A surface that mixes charged and greasy side chains poses a chemical problem: a binder must cover hydrophobic groups without stranding nearby charges away from water. This site, on a SET domain-containing protein from Bauldia, sets arginines and acidic residues among leucines, phenylalanines and prolines.

The target sequence is: MLRVPTYLAPSAIEGIGLFAAEAIPRGTLIWKQDDRFDLSYDLRDLDPEDHLLRDMLRCYGYQPGDEPVFVLCGDNARFMNHSSQANADDIGDLTIACADIAKGEEITCDYAKFDRGFARRDFARQLGMPASVSDRAA

The starting design is a helical minibinder of 63 residues: GMTMTDAQLEKNSKLVYQQVKKEAGSPEGYIDTLDDLIEELKMYLSSESADKLYDLTKKLINQ

Folding the sequences together gives this model.
Amino acid sequence: MLRVPTYLAPSAIEGIGLFAAEAIPRGTLIWKQDDRFDLSYDLRDLDPEDHLLRDMLRCYGYQPGDEPVFVLCGDNARFMNHSSQANADDIGDLTIACADIAKGEEITCDYAKFDRGFARRDFARQLGMPASVSDRAA
Amino acid sequence: GMTMTDAQLEKNSKLVYQQVKKEAGSPEGYIDTLDDLIEELKMYLSSESADKLYDLTKKLINQ
Repeated sequence: MLRVPTYLAPSAIEGIGLFAAEAIPRGTLIWKQDDRFDLSYDLRDLDPEDHLLRDMLRCYGYQPGDEPVFVLCGDNARFMNHSSQANADDIGDLTIACADIAKGEEITCDYAKFDRGFARRDFARQLGMPASVSDRAA
Repeated sequence: GMTMTDAQLEKNSKLVYQQVKKEAGSPEGYIDTLDDLIEELKMYLSSESADKLYDLTKKLINQ
């Protein structure tokens, strides 16, 4: 669950992004895992024809382990976009500001640090499949 | 879900087979690795294309 004031807006990176409603100093707790909001889905237990749920998991879910189990944040944290030069850092079940984040600046994280499926997005692209919201919208 | 043509299925089954070999590390893990990989690809693919891709890749494993 998010621990700082934020808002959603169109992103220069991709789709909808998560933005700082006030300045966030480096070292501030931005997000902490919370079982009331973070739901886990095992793709093997899901109806393969439930395309709405599978699209949601594809767009906004992350894969923390090697099994086909995806986690969906129940709050606006799901809209945090990827950057290889991210201003938030994932450390265990926490996300911490790793730079000063100005009011109105987009909050980003490095998906490679926590999403095992991030590398498989490149493989999906090799197979000719859209692997992100922007790929699908193009 | 996305539907693959026969030409795409042939090309992609070879790519999937190479990925299975890379991830499993040994032939004894190939089928389990293939099962997991195809299940994840169902996020992008129609069930029909995913099943066809599975079958073609399994044939490559068993040859």

Every structure here, like every gain, loss or tie, is a computational estimate rather than a measurement. Each step alters the current lead, meaning the best design so far.

## Step 1: E40R

Binder E40, in helix 2, forms a salt bridge with target R120 and a hydrogen bond to target Q63. If I introduce E40R, does predicted binding go down?

Yes, it is predicted to drop, and the starting design stays. No reliable pose emerges, but the charge reversal probably replaces attraction to R120 with repulsion.

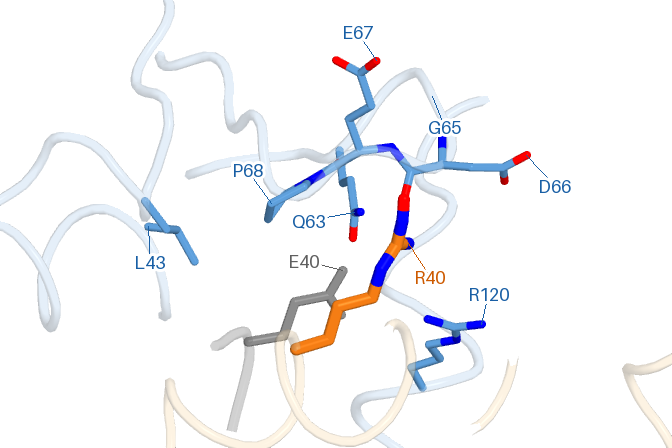
E40R is shown near target Q63, D66, E67 and R120, with the old side chain gray, the new one orange and target residues blue. Dashes in these pictures mark polar contacts in a single prediction; the text goes by what most predictions agree on, which may be fewer bonds.

## Step 2: V16E

Binder V16, in helix 1, rests against target F123. Would V16E be expected to hurt how this binder sticks?

Yes, it is predicted to hurt, so valine stays. The variant cannot be placed on the target with confidence. A likely reason is the cost of stripping water from a carboxylate beside a nonpolar ring.

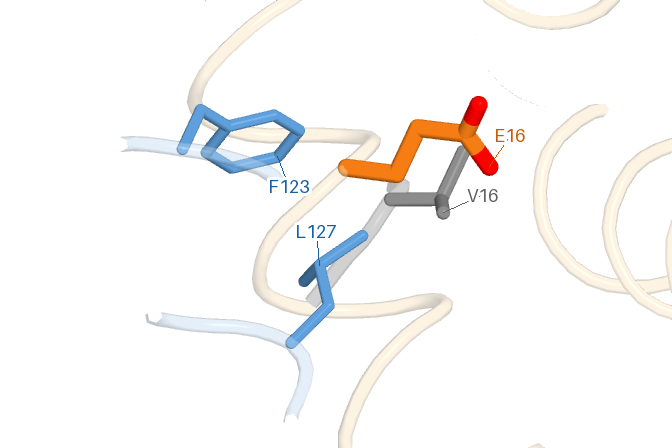
V16E is shown with target F123 and L127.

## Step 3: L41V and M43V

In binder helix 2, L41 touches target L127 and M129, while M43 reaches target L43, L57, R58 and F70. What is the computed effect of L41V with M43V?

It is unfavourable: predicted binding suffers, and neither change is kept. The pose is uncertain. Valine is shorter than both residues and less suited to a helix, so either change could be responsible.

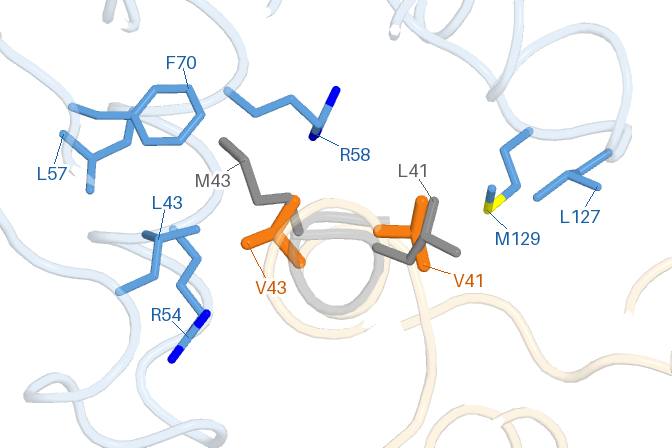
L41V and M43V are laid onto the earlier pose, beside target L43, R58, F70, L127 and M129.

## Step 4: M43Y

Binder M43 lies among target L43, L57, R58 and F70. What would you predict for target engagement after M43Y?

Engagement is predicted to stay about the same, and methionine remains. This variant lacks a trustworthy pose, so the tie is weak evidence that a ring fits here.

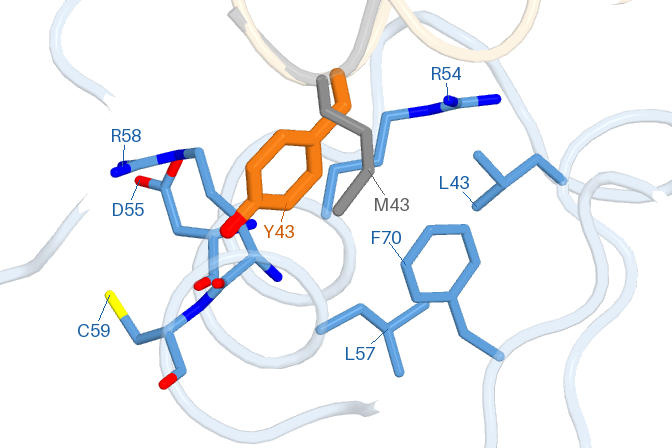
M43Y is laid onto the earlier pose, among target L43, R54, L57, R58 and F70.

## Step 5: M4I

Binder M4, in the opening loop, only grazes target L127 and M129. If I introduce M4I, does modelled binding go down?

No, it holds roughly steady in the model, and the change is not kept. I4 makes no lasting target contact. Binder V16 picks up target L127 while binder M2 loses target G128. Position 4 seems too peripheral to matter much.

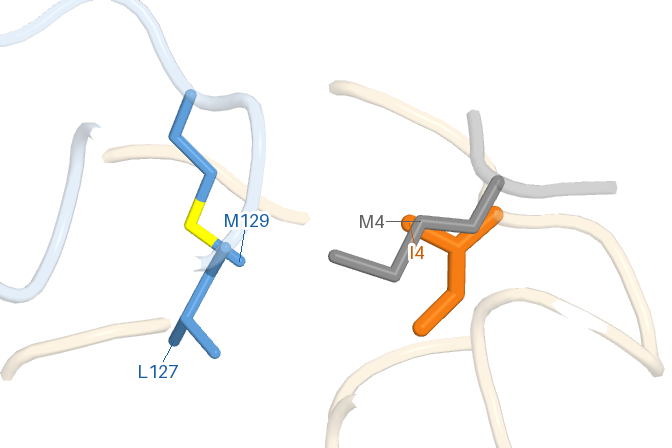
M4I is shown with target L127 and M129.

## Step 6: S47K

Binder S47, in helix 3, brushes target P48 and E49. Would S47K hurt the predicted hold on the target?

No, the prediction shows no real effect, so the starting design remains the current lead. K47 leans on P48, and binder V16 and D36 gain contact with target L127 and P68, respectively. The lysine forms no salt bridge with E49, which may be why its charge brings little.

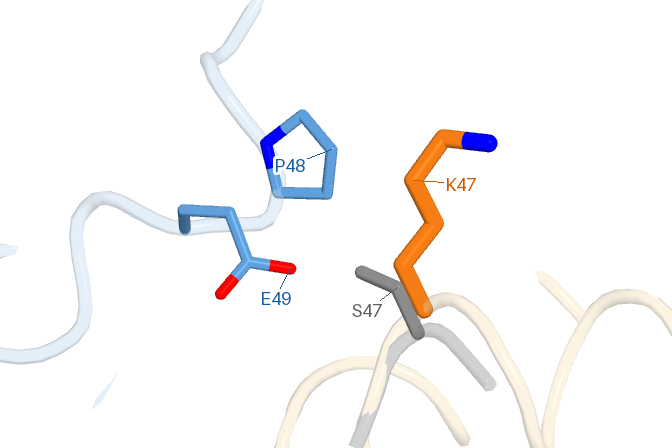
S47K is shown with target P48 and E49.

## Step 7: D36N

Binder D36, in helix 2, has no consistent contact with the target. How would you characterise the computed effect of D36N?

It is strongly favourable: predicted binding improves greatly, and this becomes the current lead. N36 settles against target P68, and binder V16 gains target L127.

Similar contacts appear in step 6 without benefit, so they hardly explain the gain. Charge is a likelier cause. The target loop bearing P68 also carries D66 and E67, which may repel aspartate but accept a neutral amide of similar size.

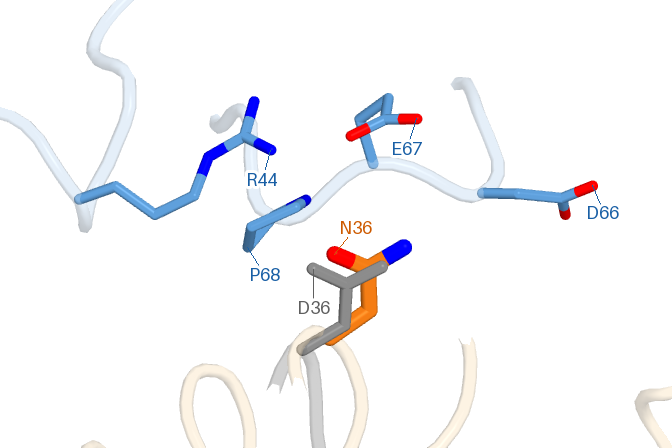
D36N is shown with target R44, D66, E67 and P68.

## Step 8: E40F

In the current lead, binder E40 touches target P68, hydrogen-bonds to target Q63 and pairs with target R120. What consequence do you predict for E40F?

Stronger engagement is predicted, and E40F joins D36N in the current lead. The ring lies against target F70, G117, R120 and R121. Binder N36 trades its P68 contact for a hydrogen bond to R120, and binder V16 loses target L127.

Arginine offers a hydrocarbon stem and a flat face as well as a charge. Covering such surfaces, along with F70, appears to be worth more than the salt bridge.

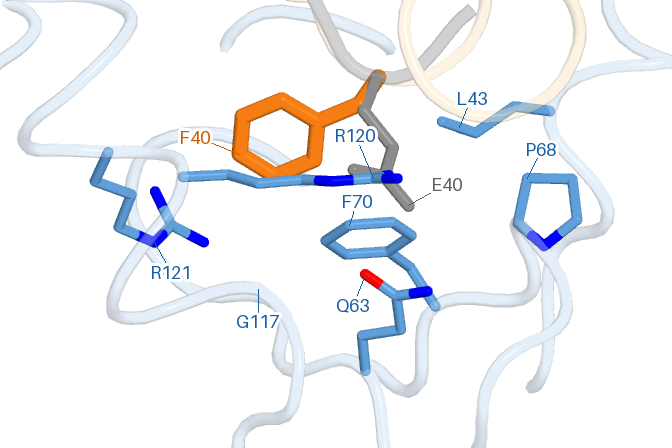
E40F is shown with target Q63, F70, G117, R120 and R121.

## Step 9: Q19M and Y44L

Binder Q19, in helix 1, touches target F123, and binder Y44, in helix 2, spans target R58, A124, M129 and P130. If I introduce Q19M and Y44L, does predicted binding go down?

Yes, it is predicted to drop sharply, and both changes are discarded. M19 still touches F123, but L44 retains only R58 and M129. Binder M4 gains target M129, while binder N36 gives up its bond to target R120 and returns to target P68. Leucine's shorter reach is a plausible cause, though this pair alone cannot establish that.

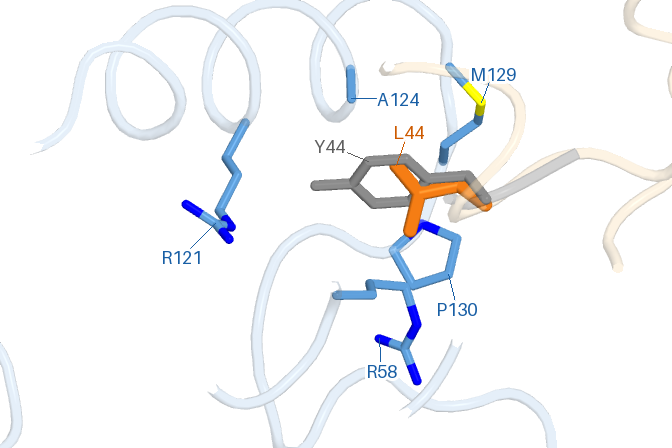
Y44L is shown with target R58, A124, M129 and P130.

## Step 10: Q19M and Y44W

Again binder Q19 starts on target F123, and binder Y44 on target R58, A124, M129 and P130. Would Q19M with Y44W be expected to hurt binding?

No, the model finds no real effect, and the current lead stands. M19 keeps F123, while W44 keeps all of tyrosine's partners and adds a hydrogen bond to the P130 backbone.

This variant differs from the previous one only at position 44, which points to leucine as the source of that loss. A broad aromatic side chain seems to suit this patch.

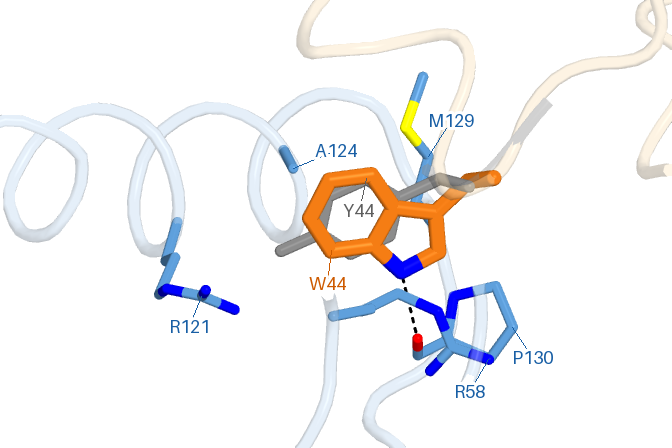
Y44W is shown with target R58, A124, M129 and P130.

## Step 11: G1N and F40Y

Binder G1, at the chain's tip, scarcely reaches target H51, while binder F40 covers target F70, G117, R120 and R121. What is the computed effect of G1N with F40Y?

It is unfavourable: predicted binding suffers, and neither change is kept. N1 hydrogen-bonds to H51, but Y40 loses G117 and R121. The added hydroxyl may shift the ring off its seat, although the two changes are not tested separately.

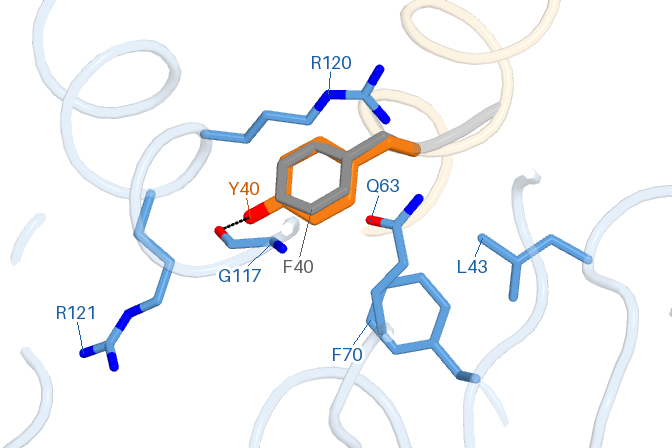
F40Y is shown with target F70, G117, R120 and R121.

## Step 12: F40Q

Binder F40 still sits against target F70, G117, R120 and R121. What do you predict for engagement after F40Q?

Weaker engagement is predicted, so phenylalanine stays. Q40 touches target P68 and hydrogen-bonds to target R120 and the backbone of target D66. However, it loses F70, G117 and R121, and binder N36 loses its bond to R120. Hydrogen bonds must compete with water, and here they apparently fail to repay the lost packing.

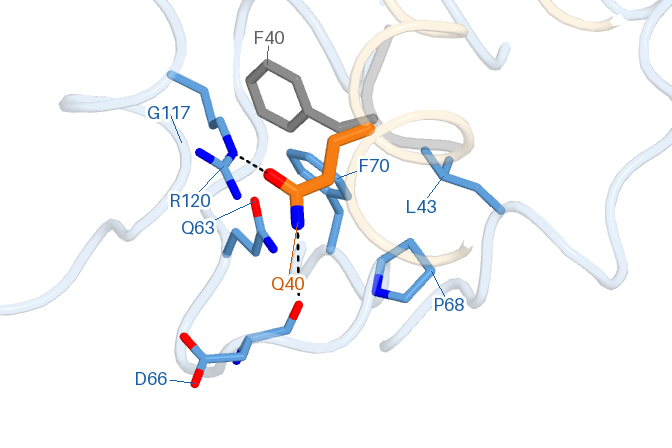
F40Q is shown with target D66, P68, F70 and R120.

## Step 13: M43A

Binder M43 contacts target L43, L57, R58 and F70, and its backbone hydrogen-bonds to R58. If I introduce M43A, does modelled binding go down?

Yes, it falls steeply in the model, and the change is dropped. A43 touches only R58, and binder N36 loses its bond to target R120. A lone methyl group probably leaves this hydrophobic pocket largely empty.

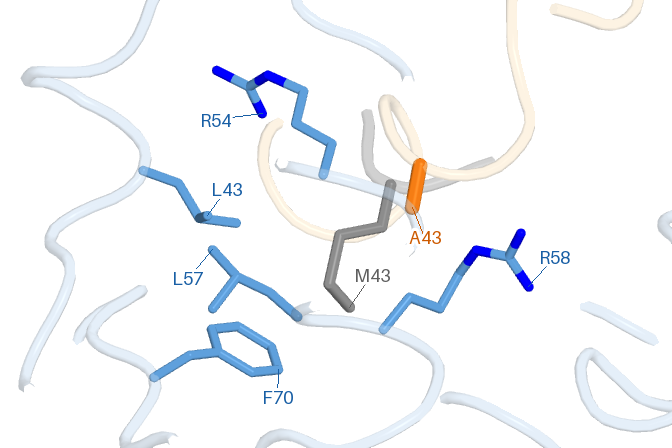
M43A is shown with target L43, L57, R58 and F70.

## Step 14: E10Q and M43L

Binder E10, in helix 1, has no persistent target contact, while binder M43 occupies the pocket of target L43, L57, R58 and F70. Would E10Q with M43L hurt predicted binding?

No, the pair is actually predicted to help, and both changes enter the current lead. The new leucine touches target L43, R54, R58 and F70, giving up L57 and the backbone bond to R58. Q10 finds no steady partner on the target.

Leucine may fill the pocket with less flexibility to lose than methionine. Removing a charge at position 10 could also contribute, so neither change gets sole credit.

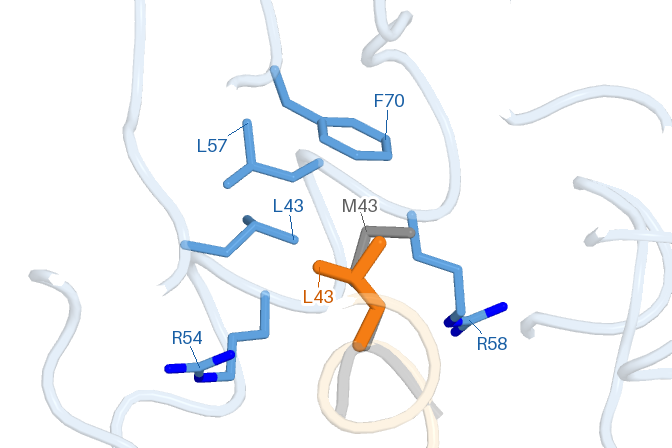
Binder M43L is shown with target L43, R54, L57, R58 and F70.

## Step 15: N12W

Binder N12, in helix 1, lies against target L127. How would you characterise the computed effect of N12W?

It is very unfavourable: predicted binding suffers badly, and asparagine stays. W12 touches target L127 and M129 and hydrogen-bonds to the L127 backbone, but binder L41 loses L127. The bulky ring may disturb neighbouring packing, though the contacts alone do not explain so large a loss.

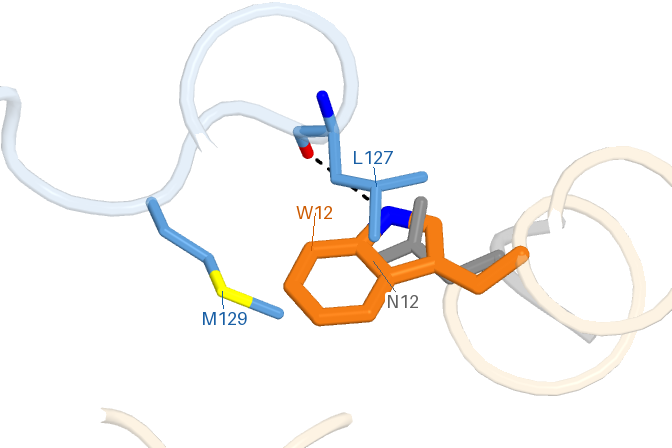
N12W is shown with target L127 and M129.

## Step 16: T33Y

Binder T33, in helix 2, makes only glancing contact with target R120. What consequence do you predict for T33Y?

Little change in engagement is predicted, and the current lead stands. Y33 also just skims R120. Binder N36 and E39 gain target P68, and binder L41 gains target A124. Meanwhile binder L15 loses target F123, and binder E23 and N36 lose their polar links to R120. These shifts may roughly cancel.

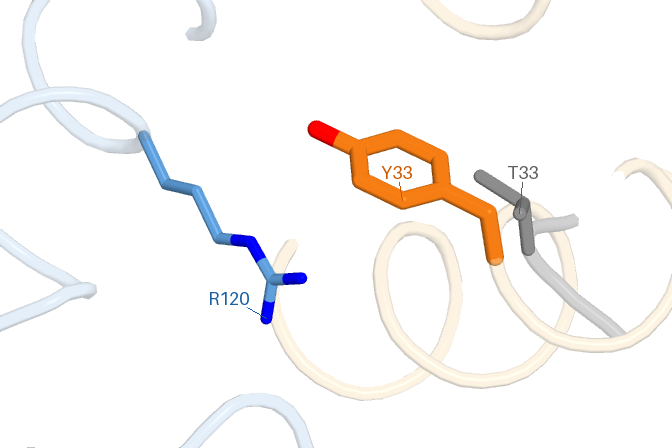
T33Y is shown with target R120.

## What this target wants

The best design overall comes from step 14. It carries E10Q, D36N, E40F and M43L, ranks far above the start, and has a confidently predicted interface.

Its sequence is: GMTMTDAQLQKNSKLVYQQVKKEAGSPEGYIDTLDNLIEFLKLYLSSESADKLYDLTKKLINQ

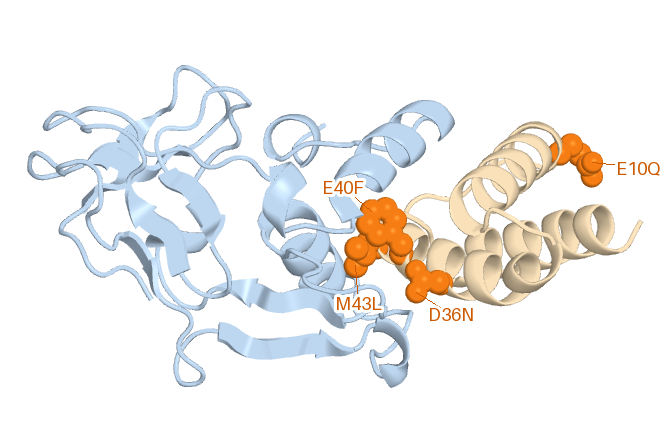
The whole final complex shows the target in pale blue and the binder in pale orange, with side chains that differ from the start as orange spheres.

The predictions favour a binder whose helix 2 presents substantial hydrophobic side chains, even among the target's arginines. Position 40 does best with phenylalanine against target F70, G117, R120 and R121. Position 43 suits leucine or methionine beside target L43, R58 and F70. Position 44 suits tyrosine or tryptophan, reaching from target R58 to M129. At position 36, near the target's acidic loop, neutral asparagine is strongly favoured over aspartate.

Around this core, binder N12, L15, V16, Q19, L37 and L41 cover the target patch of F123, L127 and M129, while binder E23 and N36 give target R120 polar partners. The changes tried at binder positions 4, 33 and 47 make little predicted difference.

The predictions argue against glutamate at binder position 16, tryptophan at 12, arginine or glutamine at 40, alanine at 43 and leucine at 44. Tyrosine at 40 and valines at 41 and 43 are also suspect, though that evidence comes from paired changes. Across these variants, an added hydrogen bond is a poor substitute for well-fitted hydrophobic packing.